# Editing a minibinder against an Arthrobacter thioesterase

The target, a thioesterase from Arthrobacter: MSTVHTLPLHLRFGDEDSYGHVNNVRYFQFLEDARVQLMSRPAGGVCFMDTVDPDHYTLVGRQEIEYLAPLNFSTVPAAVDLWTTAVGVSSFDLGYAVRDRIGSAGSVTSAIAATTMVLVSRSTGRPVRLSGTQKDILGSWQGEPVPFRRARAR

The starting design, an 89-residue minibinder: SNYMRALELFSDGLVKLTYALDDKALAELVAILADFEAKVKAAGGSEKAKAKHLLEAYEKIKKLGKKNGFDLEKNGFDEEEFYRLARAN

In silico complex, binder last:
């Protein structure tokens, strides 16, 4: 059963470099935009962002990305598939696939990625335990590990 | 070129629409855009032909938006400038 969420991604002319391909640095913004979209989407009547205390925020602790194919500008929206790969005490891991067009037929995966997010107190600067509600929402997005190819290079 | 500027306005104008559409309507939008891109590819570089296809796609997308409760111009799309650029070819 798929728990993966697909978020539309609009490529702009300014995303391409002089060689006509989306600059690799731009992908981290695509990941962030997709993450914000998902966290603002209701899950069982409440979105993840609504569960976050005003003194708390999510911080990127680590990101990994593998670039598999170039992206080019198109009026057809690209897509970011997003899911949870692990839920810890004060952290959670997200998996991503960046695809060159939204929809399943004939799309090409341009990149796969992972982000570790940490819930942090603004006032103390220290990690904060995820609430039961937060863990339930993240768990509802649970999917398979990101199939990074680099992990098998020996 | 006027076509490329019109295309940029068009593409930027779609962002809010795609966030407003449900999955069924989004699939309709994707179909309109895929058809547009196929026609542009077939146009062989003619900017006049490409602009015609762009105008046709826009009218379909405007109708799709209104059918789904979303008016492009009311949501910030500069329709006057888009038409000026697209029709200047």
């Amino acid at each position: 059963m798929s728990t993966v969420h697909t978020l539309p991604l609009h490529l702009r002319f300014g995303d391409e470099d002089s060689y006509g391909h989306v600059n690799n640095v731009r992908y981290f913004q695509f990941l962030e935009d997709a993450r914000v979209q998902l966290m603002s989407r209701p899950a069982g009547g409440v979105c993840f962002m609504d569960t976050v205390d005003p003194d708390h925020y999510t911080l990127v602790g680590r990101q990994e990305i593998e670039y598999l194919a170039p992206l080019n500008f198109s009026t057809v929206p690209a897509a970011v598939d997003l899911w949870t790969t692990a839920v810890g005490v004060s952290s959670f891991d997200l998996g991503y696939a960046v695809r060159d067009r939204i929809g399943s037929a004939g799309s090409v995966t341009s990149a796969i990625a992972a982000t570790t997010m940490v819930l942090v107190s603004r006032s103390t600067g220290r990690p904060v335990r995820l609430s039961g509600t937060q863990k339930d929402i993240l768990g509802s997005w649970q999917g398979e590990p990101v199939p990074f190819r680099r992990a098998r290079a020996r | 070129s006027n076509y490329m500027r019109a295309l940029e306005l068009f593409s930027d104008g779609l962002v809010k629409l795609t966030y407003a559409l449900d999955d069924k309507a989004l699939a309709e939008l994707v179909a309109i855009l895929a058809d547009f891109e196929a026609k542009v590819k077939a146009a062989g570089g003619s900017e006049k032909a490409k602009a015609k296809h762009l105008l046709e796609a826009y009218e379909k997308i405007k109708k799709l938006g209104k059918k789904n409760g979303f008016d492009l111009e009311k949501n910030g799309f500069d329709e006057e400038e888009f038409y000026r650029l697209a029709r200047a070819n």

The site was made mostly of target loops: one stretch running from H10 into helical F13, and another from F73 to P77. Target P8, Q37, R41 and I102 lay nearby. All structures and binding effects described here are computational predictions, and none was measured.

The starting binder met this surface with two helices. On helix 1, M4, L7 and E8 gathered around target F13, while F10 rested on target T75 and S11 on target F73. Binder D12 formed a salt bridge with target R12, V15 leaned on target H10, and Y19 reached target P8 and Q37. On helix 2, L33 covered target T75 and V76, and E37 hydrogen-bonded to target S74 and T75. This design was the first lead, and every edit below is to the binder.

## 1. L7→F/E8→K/Y19→F

The mutant L7→F/E8→K/Y19→F was predicted to be strongly affinity-reducing. Binder L7 and E8 had both lain against target F13. The larger F7 settled on target F73 and T75 instead, and K8 found no lasting partner. Binder F19 kept the tyrosine's contacts with target P8 and Q37.

Elsewhere, binder V30 gained contact with target V76, but F10 lost target T75 and S11 lost target F73. The new ring at position 7 may have displaced these neighbours while leaving F13 less covered.

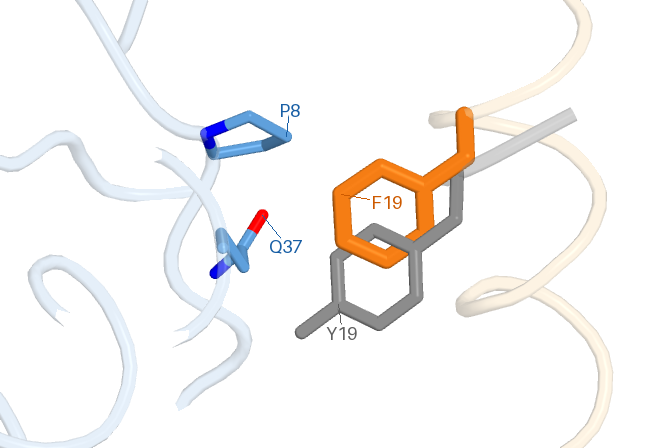
Binder Y19→F beside target P8 and Q37, with the old side chain in gray, the new one in orange and target residues in blue. Here and below, any dashes link polar atoms that lie close in one sampled model; a bond that most other predictions lack is treated as absent in the text.

## 2. Y19→F/L26→K/E37→H

The variant Y19→F/L26→K/E37→H gave a large predicted affinity loss. It could not be placed reliably on the target, so only the old contacts offer clues. Binder E37 had hydrogen-bonded to target S74 and T75, including the T75 backbone, and histidine is a poor mimic of a flexible carboxylate. The mutant also lost the hydroxyl of Y19 and put a charge where L26 had grazed hydrophobic target I102. Any of these could have contributed.

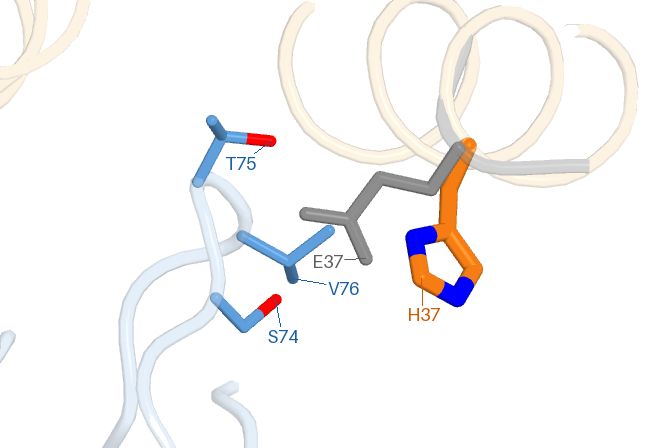
Binder E37→H near target S74, T75 and V76, with the mutant laid onto the earlier design's pose.

## 3. S11→N

With S11→N, the binder likely ranked far below the current lead. Binder S11 had sat against target F73, in the middle of helix 1's binding face, and the mutant had no dependable binding pose. Asparagine is larger than serine and may not have fitted the interface as it then stood, though no modelled contact confirmed this.

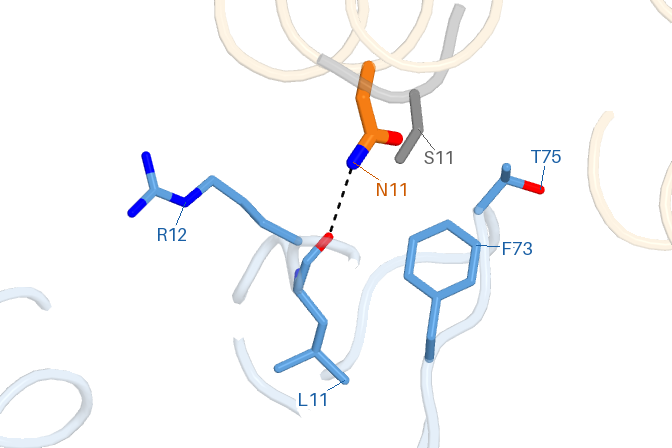
Binder S11→N with target L11, R12, F73 and T75.

## 4. S11→W/A34→E/E37→L

The mutant S11→W/A34→E/E37→L was classed as sharply affinity-reducing in the prediction. The binder shifted on the target. Its W11 spread across target H10, R12, F13 and T75, and E34 formed a salt bridge with target R101, where alanine had only brushed target V76. Binder L37, unable to make the glutamate's hydrogen bonds, moved to target D15 and E16.

Binder Y3 and L7 picked up target D15 and G14 respectively, but M4 left target F13, and both F10 and L33 left target T75. The new contacts apparently did not make up for the original arrangement.

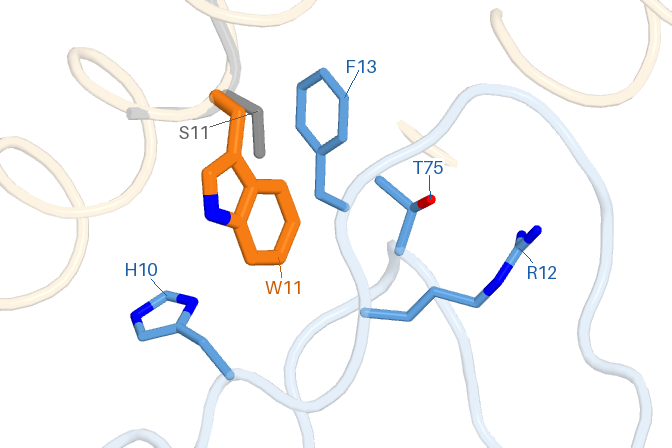
Binder S11→W among target H10, R12, F13 and T75, with the old binder laid onto the new pose.

## 5. V15→G

The variant V15→G brought a predicted affinity gain and became the current lead. Binder V15 had pressed against target H10, which glycine only just touched. The gains came around it: binder L14 met target T75, T18 met target P77, and Y19 hydrogen-bonded to the backbone of target H10. Binder S11 now hydrogen-bonded to H10 as well.

Glycine usually destabilizes a helix, but it also lets a partner come very close. The branched valine had probably acted as a spacer, and removing it let helix 1 settle against the target.

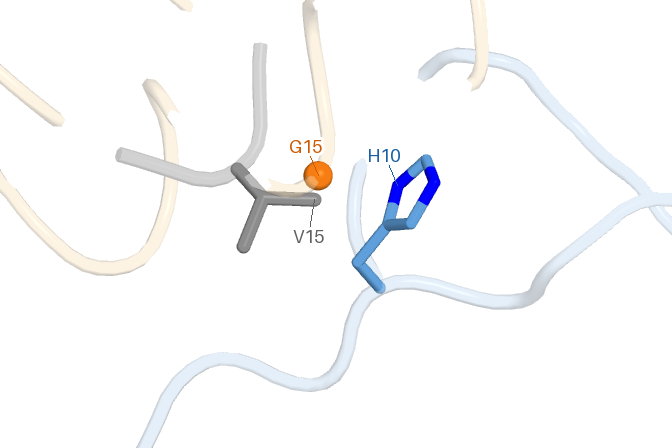
Binder V15→G next to target H10.

## 6. F10→T/Y19→N/E37→L

With F10→T/Y19→N/E37→L, the binder was expected to fall well short of the current lead, now carrying G15. No convincing pose emerged. The edits removed the F10 ring from target T75, shortened the residue that had spanned target P8, H10 and Q37, and took away E37's hydrogen bonds to target S74 and T75. With so much of the interface disturbed, the loss could not be pinned on one edit.

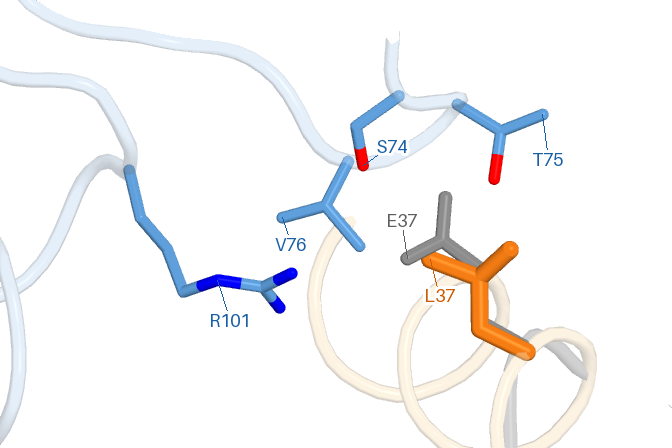
Binder E37→L near target S74, T75, V76 and R101, with the mutant laid onto the earlier design's pose.

## 7. E8→V/S11→H/Y19→F

The mutant E8→V/S11→H/Y19→F was computed to be heavily affinity-reducing. Binder V8 stayed on target F13. Binder H11 kept the serine's hydrogen bonds to target H10, added one to the backbone of target L11, and packed against target H10, F13 and F73.

However, binder F19 retained only target Q37, losing P8 and H10, including the hydrogen bond that needed a hydroxyl. Binder M4 came off target F13, and F10 and L14 came off target T75. A bulky ring at position 11 may have improved its own contacts while propping the rest of the helix away.

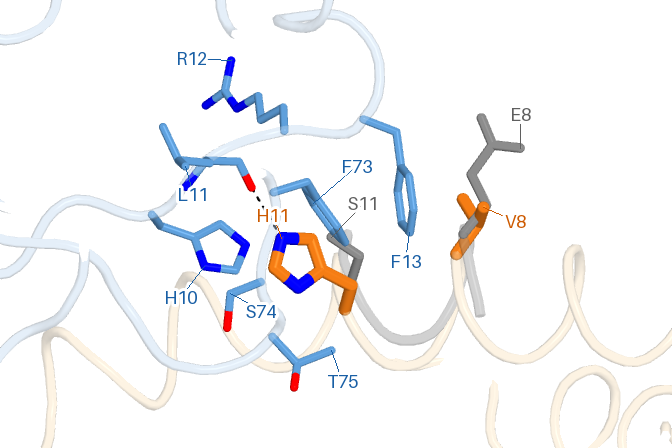
Binder S11→H and E8→V with target H10, L11, R12, F13, F73, S74 and T75.

## 8. E8→A/F10→Y/Y19→F

The variant E8→A/F10→Y/Y19→F produced a steep drop in predicted affinity. Its placement was too uncertain to read new contacts from. Alanine offered less side chain to target F13, Y10 added a polar group to the ring that had lain on target T75, and F19 could not hydrogen-bond to the target H10 backbone. Swapping aromatic residues looks conservative, but a hydroxyl needs both room and a partner.

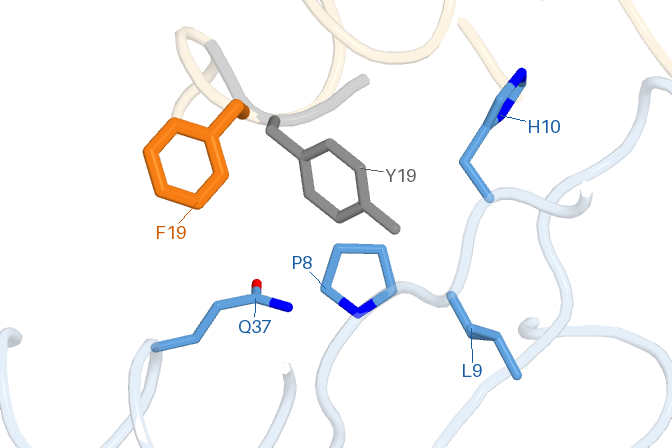
Binder Y19→F with target P8, L9, H10 and Q37.

## 9. S11→N

With S11→N, the binder likely ranked alongside the current lead, which was kept. Binder N11 preserved the hydrogen bonds to target H10, added one to the backbone of target L11, and touched target F73, with no clear net benefit.

The same edit had fared very badly in mutant 3, when position 15 was still valine. Positions 11 and 15 lie one helical turn apart, so the glycine plausibly allowed a seating that could accommodate asparagine.

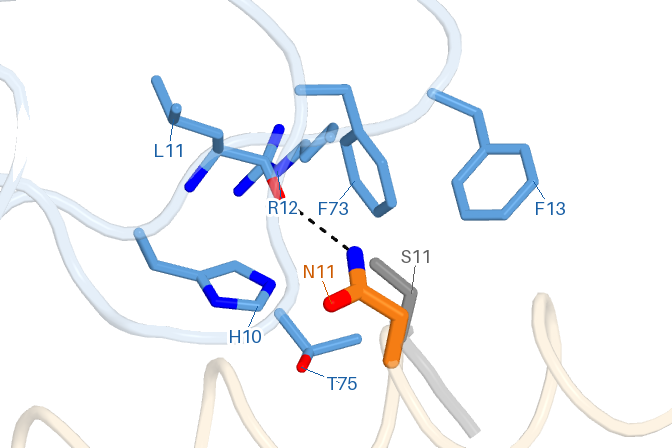
Binder S11→N with target H10, L11, R12, F13, F73 and T75.

## 10. S11→N/L29→Q/A34→T

The mutant S11→N/L29→Q/A34→T was predicted to be affinity-enhancing, and all three edits were carried forward in the current lead. Binder N11 made the same contacts as in mutant 9. On helix 2, Q29 lightly touched target P77, whereas leucine had made no lasting contact. Binder T34 brushed target V76 as alanine had, but no longer R101. Binder F10 lost its contact with target T75.

Since N11 alone had been neutral, the gain presumably needed one or both helix 2 edits, perhaps in concert with it. Their faint contacts did not explain the improvement.

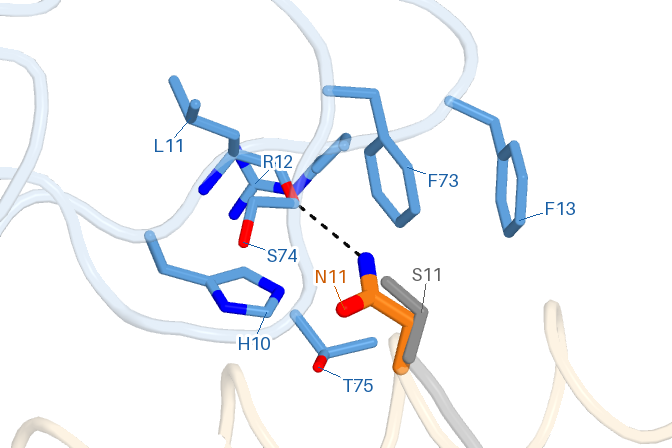
Binder S11→N with target H10, L11, R12, F13, F73, S74 and T75.

## 11. D23→Y/L33→I/F36→D

The variant D23→Y/L33→I/F36→D led to a large loss of predicted affinity. No trustworthy pose was found. Binder D23 and F36 had only skimmed target R41 and T75 respectively, but L33 had sat squarely on target T75 and V76. Isoleucine branches closer to the backbone and may have fitted that patch poorly. Trading F36 for a small, charged residue could also have unsettled the binder's own helix packing.

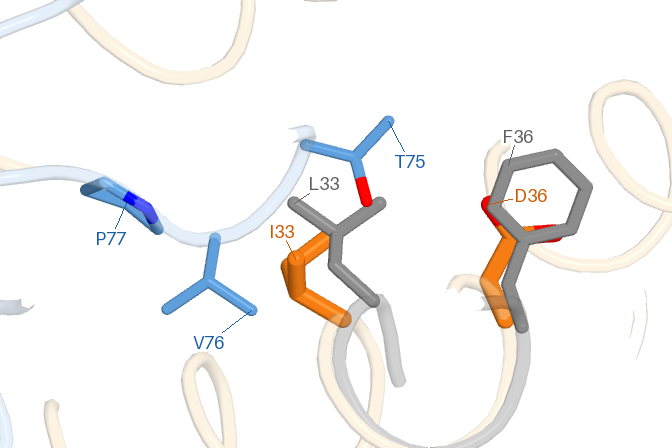
Binder L33→I and F36→D near target T75, V76 and P77.

## 12. G65→A

With G65→A, the binder was predicted to stand about level with the current lead, and the edit was not kept. Position 65 lay on helix 3, where neither residue made lasting contact with the target. Alanine generally suits a helix better than glycine, but any such benefit did not show in predicted binding.

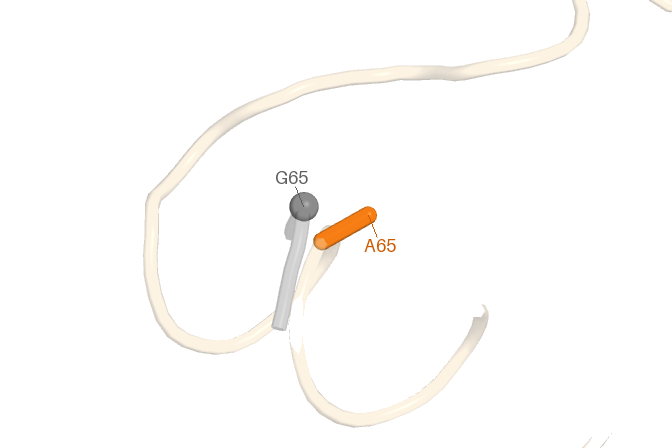
Binder G65→A, with no target residue close enough to be drawn.

## 13. D23→E/V30→M/L33→K

The mutant D23→E/V30→M/L33→K was classed as strongly affinity-reducing in the modelling. It, too, lacked a reliable pose. Lysine put a charge where binder L33 had covered target T75 and V76, and methionine needed more room where V30 had lightly touched target V76, P77 and I102. Either could have spoiled this largely nonpolar patch. The remaining edit lengthened an acid near target R41.

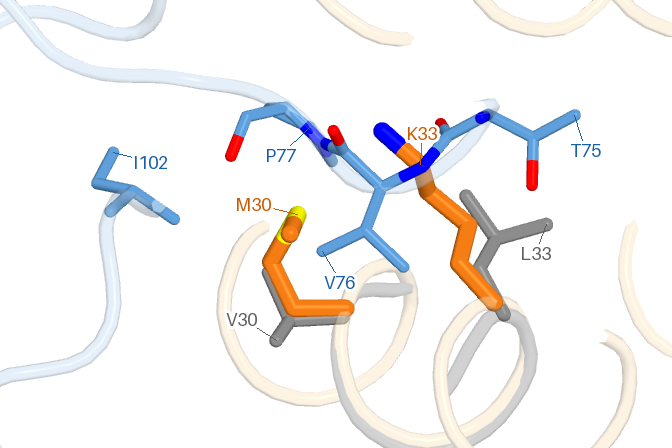
Binder L33→K and V30→M near target T75, V76, P77 and I102, with the mutant laid onto the earlier design's pose.

## 14. D23→E

The variant D23→E came out near parity in predicted affinity, leaving the current lead in place. Binder D23 had made only glancing contact with target R41, and the longer glutamate formed no persistent contact at all. Because this edit was harmless alone, the loss in mutant 13 more likely came from M30, K33 or both.

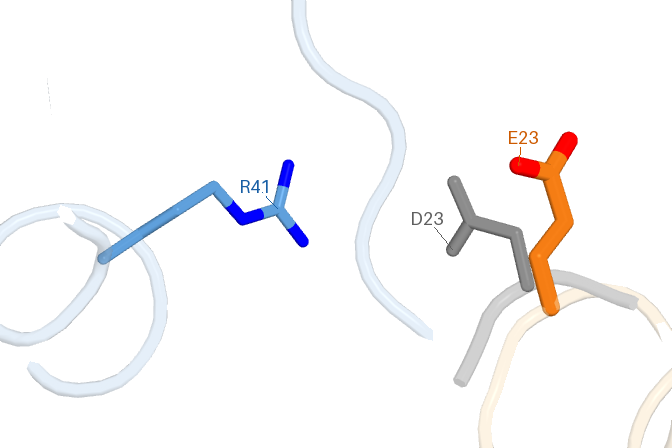
Binder D23→E near target R41.

## 15. S46→D

With S46→D, the binder likely ranked much the same as the current lead, so the serine stayed. Position 46 sat in a binder loop, and neither side chain engaged the target. The added negative charge appeared to matter little there.

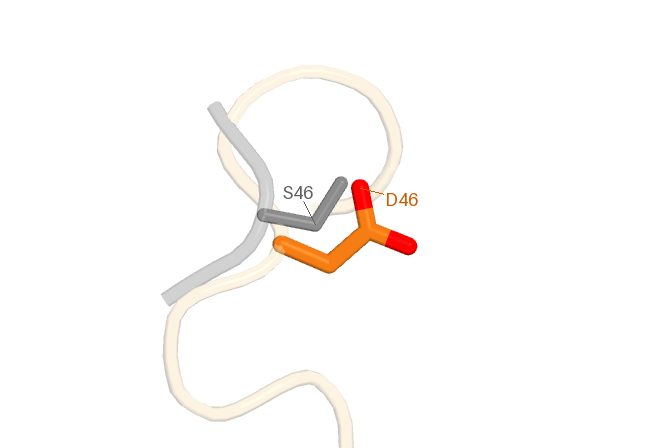
Binder S46→D, with no target residue near enough to be shown.

## 16. M4→F/F36→H/E37→D

The mutant M4→F/F36→H/E37→D was predicted to be affinity-reducing, though less severely than the earlier losses. Binder F4 still lay on target F13, and H36 skimmed target T75 as phenylalanine had. Binder D37 kept hydrogen bonds to target S74 and T75, but lost the bond to the T75 backbone and the packing against S74. Aspartate's shorter reach is a plausible cause, although the other edits may have contributed.

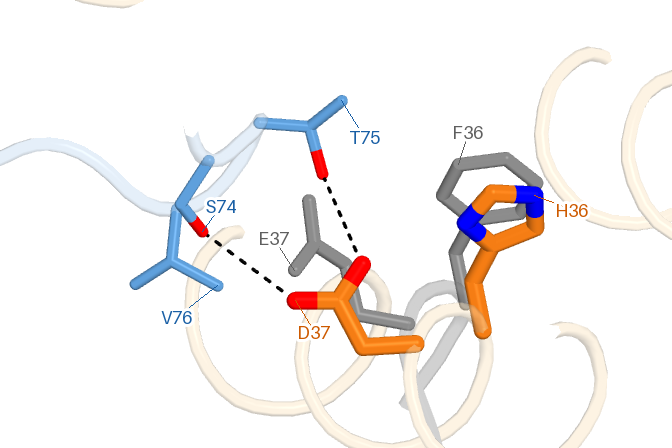
Binder E37→D and F36→H beside target S74, T75 and V76.

## What this target wants

The best design was mutant 10, carrying S11→N/V15→G/L29→Q/A34→T. It was predicted to bind far better than the start, and its interface was modelled with confidence.

Its sequence: SNYMRALELFNDGLGKLTYALDDKALAEQVAILTDFEAKVKAAGGSEKAKAKHLLEAYEKIKKLGKKNGFDLEKNGFDEEEFYRLARAN

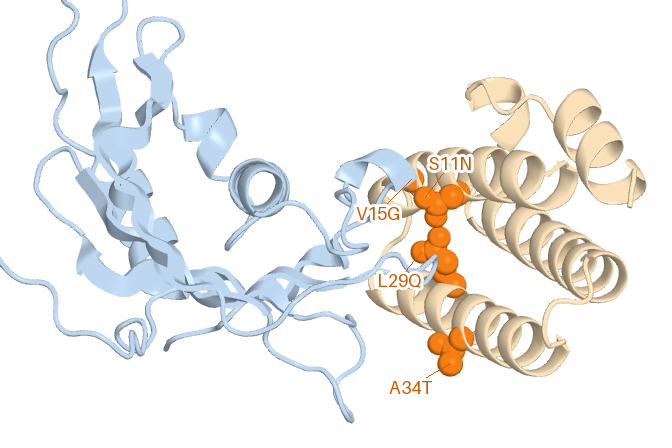
The final complex, with the target in pale blue, the binder in pale orange and the side chains that differ from the start as orange spheres.

The predictions favored a helix 1 that lay close to the target. The clearest lesson was glycine at binder position 15, whose backbone hydrogen-bonded to target H10 in the final model. Position 11 suited a small polar residue that could also bond to H10: serine, or asparagine once G15 was present. Mutants with tryptophan or histidine there fared poorly.

Around that centre, the favored design covered target F13 with M4, L7 and E8, target T75 with L14, and target P8 with T18 and L26. Binder Y19 lay on target Q37. Every mutant that replaced this tyrosine lost predicted affinity, though always alongside other edits.

On helix 2, the predictions favored leucine at 33 over target T75 and V76, and glutamate at 37, long enough to bond to target S74 and T75 and reach the T75 backbone. These preferences also rested on combined edits, as did the benefit of Q29 and T34. Single edits at 23, 46 and 65 made little difference. Overall, the predictions argued against bulk at binder positions 11 and 15, against crowding or charging the patch on target V76, and against giving up the hydrogen bonds to target S74 and T75.